User: The target is a FAS1-like dehydratase domain-containing protein from the Nitrospinae/Tectomicrobia group: MPLDPAVLKREFPEFELRVERGKIREYALVLGLQDPVHTDPEAARAAGYPDVVAPPTFVRQFWHENPDNDPMPHLGYDPKRRLHGEQEFEYLKPLVAGMVLRGRNAIVFHEEKAGKRGGKMTFVVIETRFADEKGELVQVARRTLIETAAPPKVEG

The starting design is an 82-residue minibinder: MIKVKGKEIPDPPIISDPKYSAEEKQDAFLEYLLSMDPEELKELLFGGDPKLTLKFVFGKSSVTYNFKELLKEMEEEYRKRQ

Modelled complex:
């Protein structure tokens, strides 16, 4: 299904993200990170943080394709032709355990191009903004998604 | 904290901290990525995509990596520790 103009204009609801010490610890351990600021609150406080600090890419865990709040499932992309062009993480404030964030997804860029051999390529950038309870941005994540042109089907 | 060329630099990325230059933040972030298990990071992020680029922005600094090249560098660092 081609991207519906209504999807491009649709506002998706906010979702809540509670930054939990245990999830930060598990994520850090899976990645093999040894800095105790991710696992030990006393070490985090000695480094100047109020609690353990989320590693980079931590918010990736919340790039769920939940159709209630994420444009991704509404794009109609063929999974066999889907590519990721760029994953961007912008850090504005430290993300620490105990924070409660409001997340919101939005399509911030869309382009369709003619494919090299016919058909269409589609580019979409989905931006996820995470704000604290005061409305100040903490992190922004951006996904560039590409649907490649399908090769023509030949009878025969 | 990690040591980069004899200097102690913060180990988690320090977002918008004015005490550190853009170059210091970029160097520390690369060293931080190199400390991660490359197979686990690959599984977490979509690896193998020939066009995948990772970009990390810290206030006025940023770094951009081709993911395959980053993973190769991470694997080489892992091998050196054996």
């Amino acid at each position: 299904m081609p991207l519906d103009p209504a999807v491009l204009k649709r506002e998706f609801p906010e979702f809540e993200l509670r930054v939990e010490r245990g999830k930060i610890r598990e994520y850090a351990l899976v990645l093999g990170l040894q800095d105790p600021v991710h696992t030990d609150p006393e070490a985090a406080r000695a480094a100047g943080y109020p609690d353990v600090v989320a590693p980079p890419t931590f918010v990736r865990q919340f790039w769920h394709e939940n159709p209630d709040n994420d444009p991704m499932p509404h794009l109609g992309y063929d999974p066999k032709r889907r590519l990721h062009g760029e994953q961007e993480f912008e850090y504005l404030k430290p993300l620490v355990a105990g924070m409660v964030l409001r997340g919101r997804n939005a399509i911030v860029f869309h382009e369709e191009k003619a494919g090299k051999r016919g058909g269409k390529m589609t580019f979409v950038v989905i931006e996820t903004r995470f704000a604290d309870e005061k409305g100040e941005l903490v992190q922004v994540a951006r996904r560039t998604l590409i649907e490649t042109a399908a090769p023509p089907k030949v009878e025969g | 904290m990690i040591k980069v060329k004899g200097k102690e630099i913060p180990d988690p990325p320090i977002i918008s901290d004015p005490k550190y230059s853009a170059e210091e933040k970029q160097d520390a972030f690369l060293e931080y990525l190199l400390s991660m298990d490359p197979e686990e990071l690959k599984e977490l992020l979509f690896g193998g995509d020939p066009k995948l680029t990772l970009k990390f922005v810290f206030g006025k600094s940023s770094v951009t990596y081709n993911f395959k090249e980053l993973l190769k560098e991470m694997e080489e660092e892992y091998r050196k520790r054996q």

Where do they meet?

Model: The binder's second and third helices cover a largely hydrophobic patch around target Y27, L31, L33 and P56. Its third strand pairs, backbone to backbone, with the target strand running from G85 to Y91. All structures and outcomes here are computed rather than measured, so real binding may differ.

User: In the binder's third helix, E40 rests on target V30 and L41 on target L31. Is predicted binding lower or higher after E40->I and L41->V?

Model: Neither; it is essentially the same. I40 still meets target V30, while the shorter V41 has no lasting contact. Small gains and losses elsewhere may even out. The starting design remains the running best.

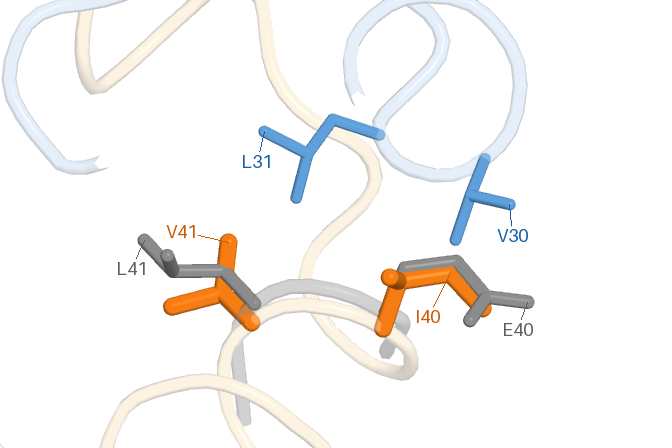
E40->I and L41->V beside target V30 and L31, with old side chains gray, new ones orange and target residues blue. Dashes in these pictures mark polar contacts in a single prediction; a bond that most other predictions lack is treated as absent in the text.

User: Binder loop residue D49 lies against target L83 and hydrogen-bonds to the backbone of target H84. Is D49->E a neutral change?

Model: No, it's predicted to be detrimental. E49 touches target H84, but the hydrogen bond and the L83 contact are gone. The charge is unchanged, so the extra methylene probably carries the carboxylate past its partner.

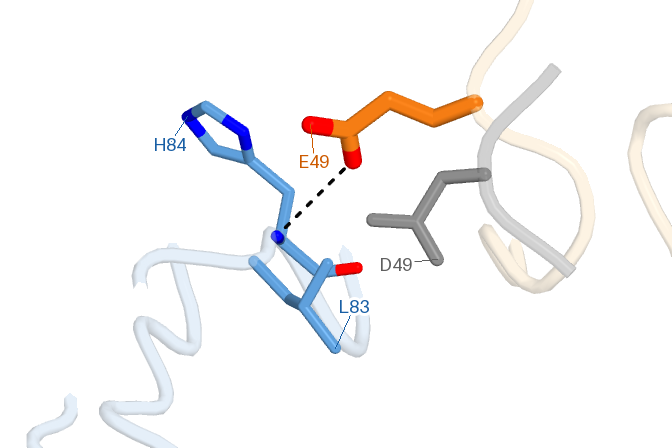
D49->E with target L83 and H84.

User: S35, in the binder's second helix, only grazes target L31, G32 and L33. Does S35->Y improve or worsen binding?

Model: Neither; it looks neutral in the prediction. The tyrosine finds no stable partner on the target, which suggests that bulk at this rim position buries little. S35 stays.

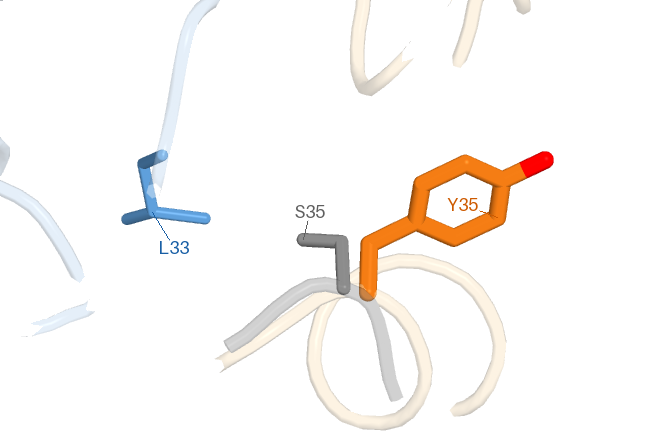
S35->Y near target L33.

User: S16, in the binder's first helix, has no regular target contact, and its loop residue K51 brushes target H84 and G85. With S16->T and K51->P, does the binder become less sticky?

Model: No, it is predicted to become stickier, and this mutant is the new running best. T16 skims target Y91, P51 settles against target H84 and Q87, and binder D49 gains a salt bridge to target R82. Proline may hold the loop in a suitable shape, though neither substitution is tested alone.

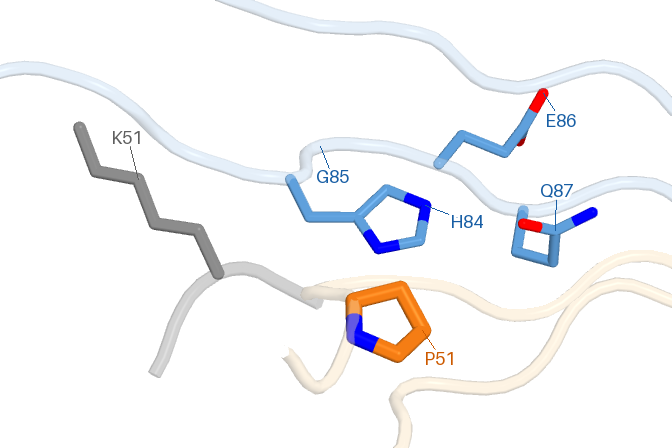
K51->P with target H84, G85, E86 and Q87, the old binder overlaid on the new pose.

User: Binder loop residue M36 sits on target L31 and L33. Is the M36->V mutant an improvement over the running best?

Model: Yes, a predicted improvement, and it is carried forward. V36 touches both leucines, while binder P13 gains contact with target Y49 and binder I15 with target P56 and Y91. A compact, less flexible side chain may let the binder seat more closely.

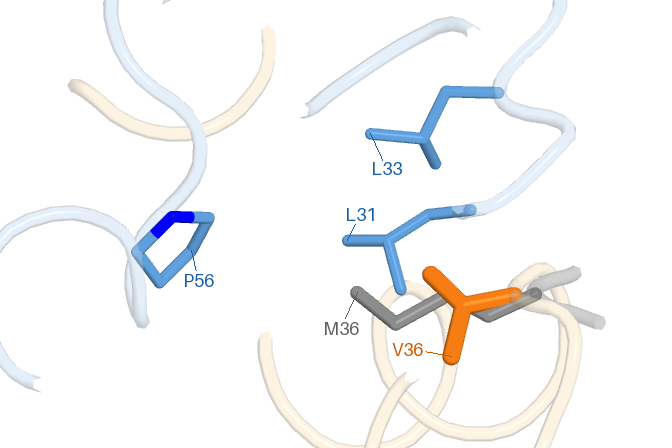
M36->V with target L31, L33 and P56.

User: L45, in the binder's third helix, contacts target T57 and R60, with a backbone hydrogen bond to the latter. Is it true that L45->Q would leave binding unaffected?

Model: Yes, modelled binding is essentially unaffected. Q45 keeps those contacts and adds hydrogen bonds to target Y27 and the T57 backbone. The cost of burying an amide, along with contacts lost elsewhere, may cancel that gain. L45 stays.

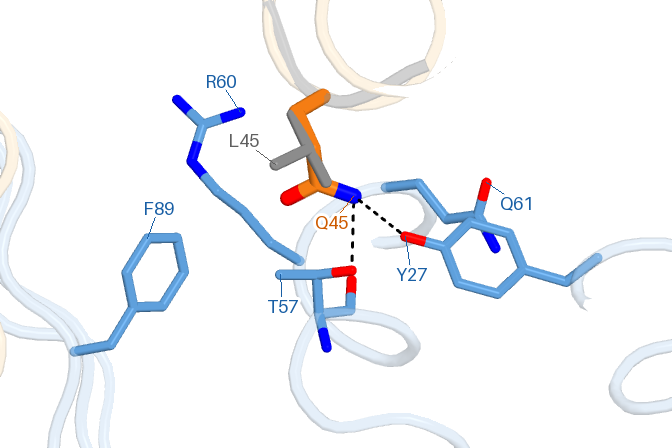
L45->Q among target Y27, T57, R60, Q61 and F89.

User: Binder L41 now touches target L31 and T57. Is binding lower or higher after L41->Y?

Model: Lower, by the prediction. Y41 keeps target L31 but loses T57. One possibility is that its hydroxyl is poorly accommodated in this greasy spot and displaces the ring.

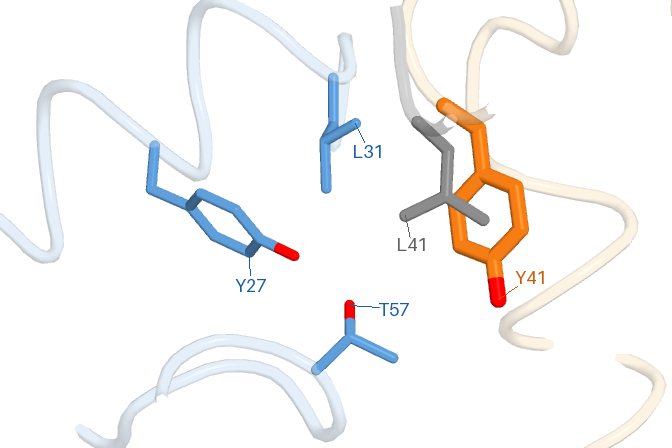
L41->Y with target Y27, L31 and T57.

User: T53, in the binder's third strand, pairs with the backbone of target G85 and Q87 and hydrogen-bonds to target E86. Is T53->F neutral as far as binding goes?

Model: Yes, it is computed to be neutral, so T53 stays. The backbone pairing survives, and the ring lies against target E86 in place of the hydrogen bond. The main chain seems to do most of the work here.

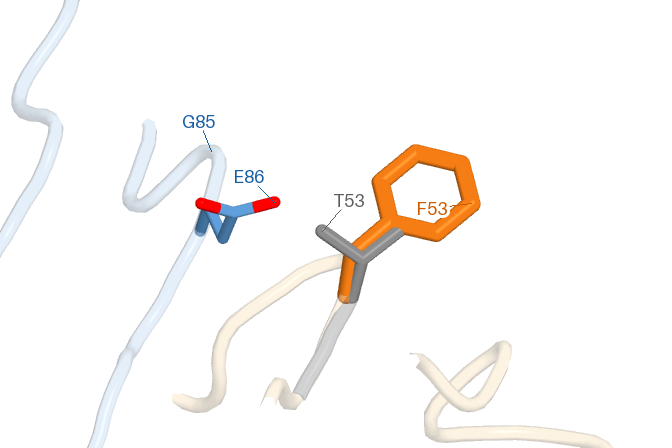
T53->F beside target G85 and E86.

User: F29, in the binder's second helix, rests on target P56 and Y91, and binder L41 on target L31 and T57. Can you tell me whether F29->H with L41->F improves or worsens binding?

Model: The pair improves predicted binding, and both join the running best. Each keeps its partners, H29 adds a hydrogen bond to target Y91, and binder Y32 and L45 gain packing against target T57 and Y27, respectively. Phenylalanine may fill the space without tyrosine's hydroxyl penalty, but this mutant cannot divide the credit.

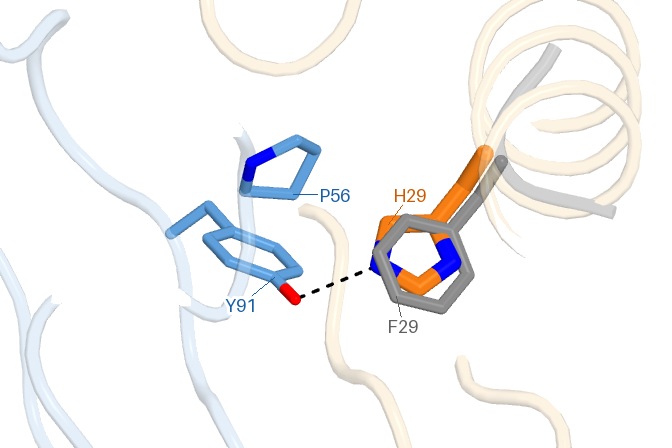
F29->H with target P56 and Y91.

User: Binder V36 touches target L31 and L33, and binder T53 hydrogen-bonds to target E86. With V36->M and T53->E, does the binder become less sticky?

Model: Yes, it is expected to be less sticky. M36 meets the same leucines and E53 keeps the strand pairing, but its negative charge sits near target E86. Repulsion is plausible, although undoing the favorable valine could explain the drop by itself.

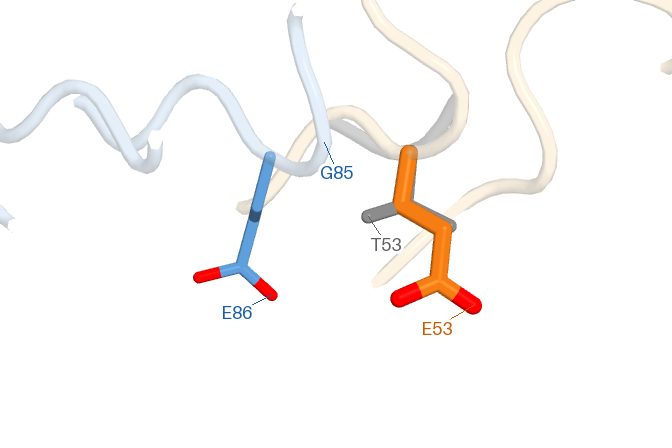
T53->E beside target G85 and E86.

User: I2, in the binder's first strand, has no consistent target contact, while its loop residue D37 bonds backbone to backbone with target L31. Is the mutant with I2->V and D37->N an improvement?

Model: No, it's predicted to be on par, and neither is kept. V2 remains unengaged, and N37 retains the bond while leaning on target L31. A main-chain bond probably cares little whether the side chain is an acid or an amide.

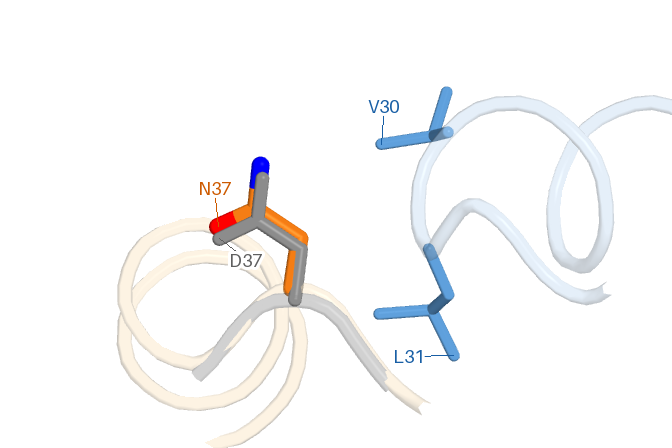
D37->N with target V30 and L31.

User: Binder loop residue D11 sits near the like charge of target D35. Would D11->V leave binding unaffected?

Model: Yes, essentially unaffected in the prediction, so D11 stays. V11 removes the charge and lightly touches target P56, while a few peripheral contacts shift. Water may already screen the two acids, leaving little repulsion to relieve.

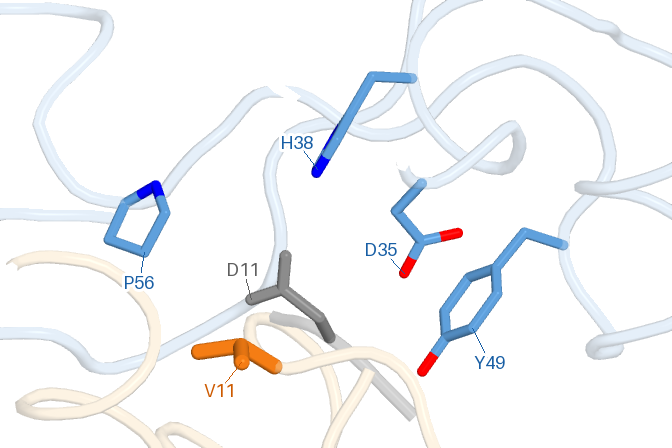
D11->V with target D35, H38, Y49 and P56.

User: Binder L45 contacts target Y27, T57 and R60. Binder loop residue L52 lies on target L83 and G85 and pairs with the backbone of H84 and G85. Is binding lower or higher after L45->W and L52->N?

Model: Predicted binding is lower. W45 keeps target R60 but trades Y27 and T57 for H84, Q87 and F89, while N52 keeps its backbone bonds and loses target L83. Binder F41 and F46 also lose contacts. The indole may crowd its neighbors, or the loop may miss its leucine; the effects aren't separated.

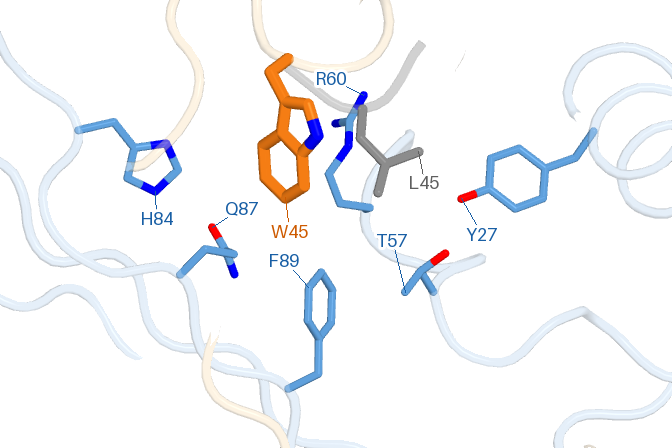
L45->W among target Y27, T57, R60, H84, Q87 and F89.

User: L54, in the binder's third strand, leans on target Q87. Is L54->T a neutral change?

Model: Yes, neutral as modelled, and L54 stays. T54 only just reaches target Q87, so that contact seems to matter little. Threonine's preference for strands may also help it fit.

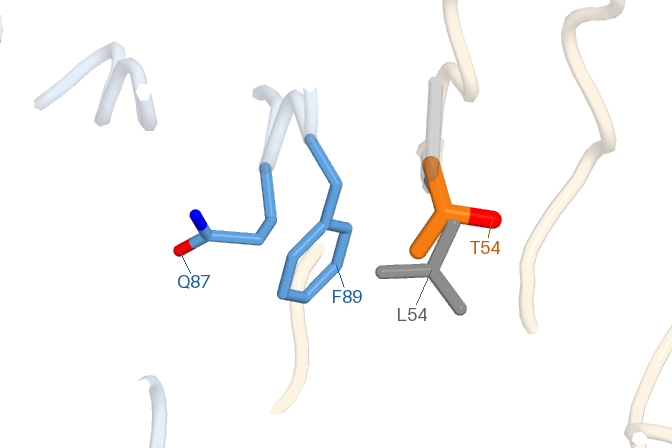
L54->T near target Q87 and F89.

User: Binder F41 spans target L31 and T57. Does F41->V improve or worsen binding?

Model: It greatly worsens predicted binding. V41 scarcely reaches target L31, and both it and binder Y32 lose their packing against target T57, probably leaving a gap. Valine is tolerated in the earlier mutant with E40->I, but there it replaces leucine in a different background. The running best appears to depend on the ring.

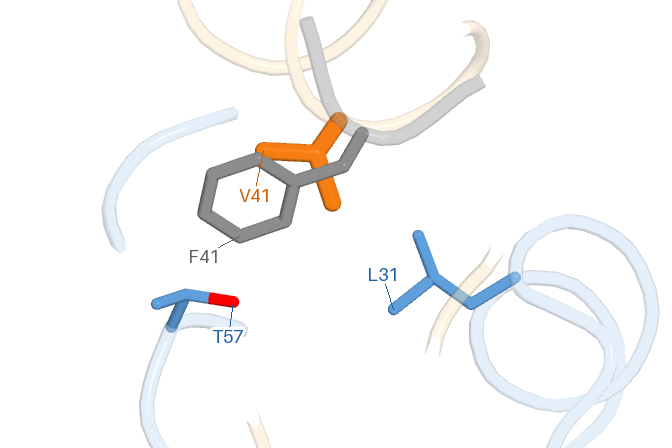
F41->V with target L31 and T57.

User: L44, in the binder's third helix, touches target Y27 and L31, and F56, in its third strand, touches target F89 and Y91. Does the mutant with L44->R and F56->L improve on the running best?

Model: No, its computed binding is on par, and neither is kept. R44 exchanges its packing for a salt bridge with target E26. L56 holds target F89 but loses Y91, as does the backbone hydrogen bond from binder V57. Both substitutions may be mild, or one may offset the other.

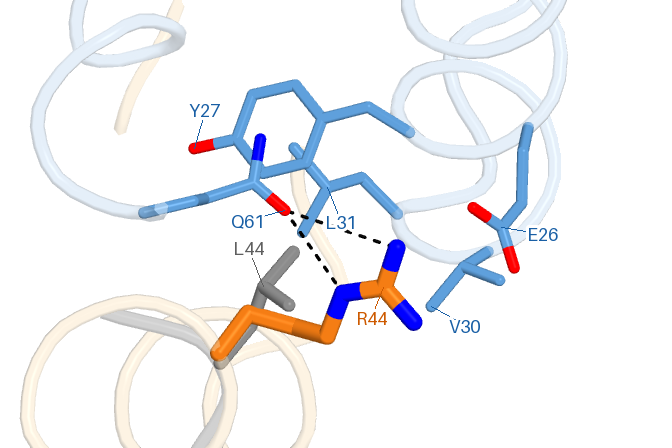
L44->R with target E26, Y27, V30, L31 and Q61.

User: Binder E40 rests on target V30, and binder F56 on target F89 and Y91. Is it true that E40->H with F56->S would leave binding unaffected?

Model: No, predicted binding would drop sharply. The mutant cannot be placed reliably on the target, so there are no new contacts to read. A small, polar serine may fail to cover the two target rings, where leucine still offers a hydrophobic surface. That is an inference, and H40 could contribute too.

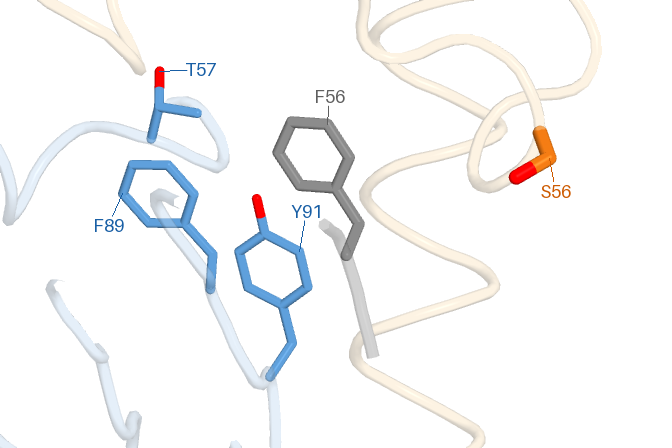
F56->S with target T57, F89 and Y91, the mutant overlaid on the earlier design's pose.

User: Which design comes out best overall?

Model: The one carrying S16->T, F29->H, M36->V, L41->F and K51->P. It is predicted to bind far better than the start, with a confidently modelled interface.

Its sequence is: MIKVKGKEIPDPPIITDPKYSAEEKQDAHLEYLLSVDPEEFKELLFGGDPPLTLKFVFGKSSVTYNFKELLKEMEEEYRKRQ

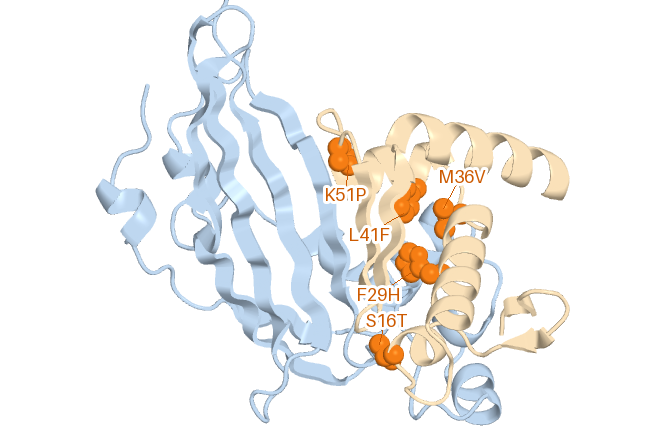
The whole final complex, with the target pale blue, the binder pale orange and side chains that differ from the start as orange spheres.

User: What does this target want from a binder?

Model: The predictions favor well-fitted hydrophobic cover over target L31, L33 and T57, with phenylalanine at binder position 41 and a compact valine at 36. Nearby, binder Y32 packs and hydrogen-bonds, and position 45 accepts leucine or glutamine. Binder H29 offers a hydrogen bond to target Y91, though its own benefit is not isolated.

They also favor backbone pairing along target H84 to Y91, through binder residues 52, 53, 55 and 57, probably supported by a sizeable hydrophobic side chain at 56. In the loop leading into that strand, aspartate suits 49, and proline at 51 is favored together with T16. Binder positions 11, 35, 37 and 54 tolerate the substitutions tried.

The predictions argue against replacing binder F41 with valine, and against tyrosine at 41 or glutamate at 49. Serine at 56, tryptophan at 45 and glutamate at 53 also look best avoided, with less certainty, because each appears only alongside another substitution.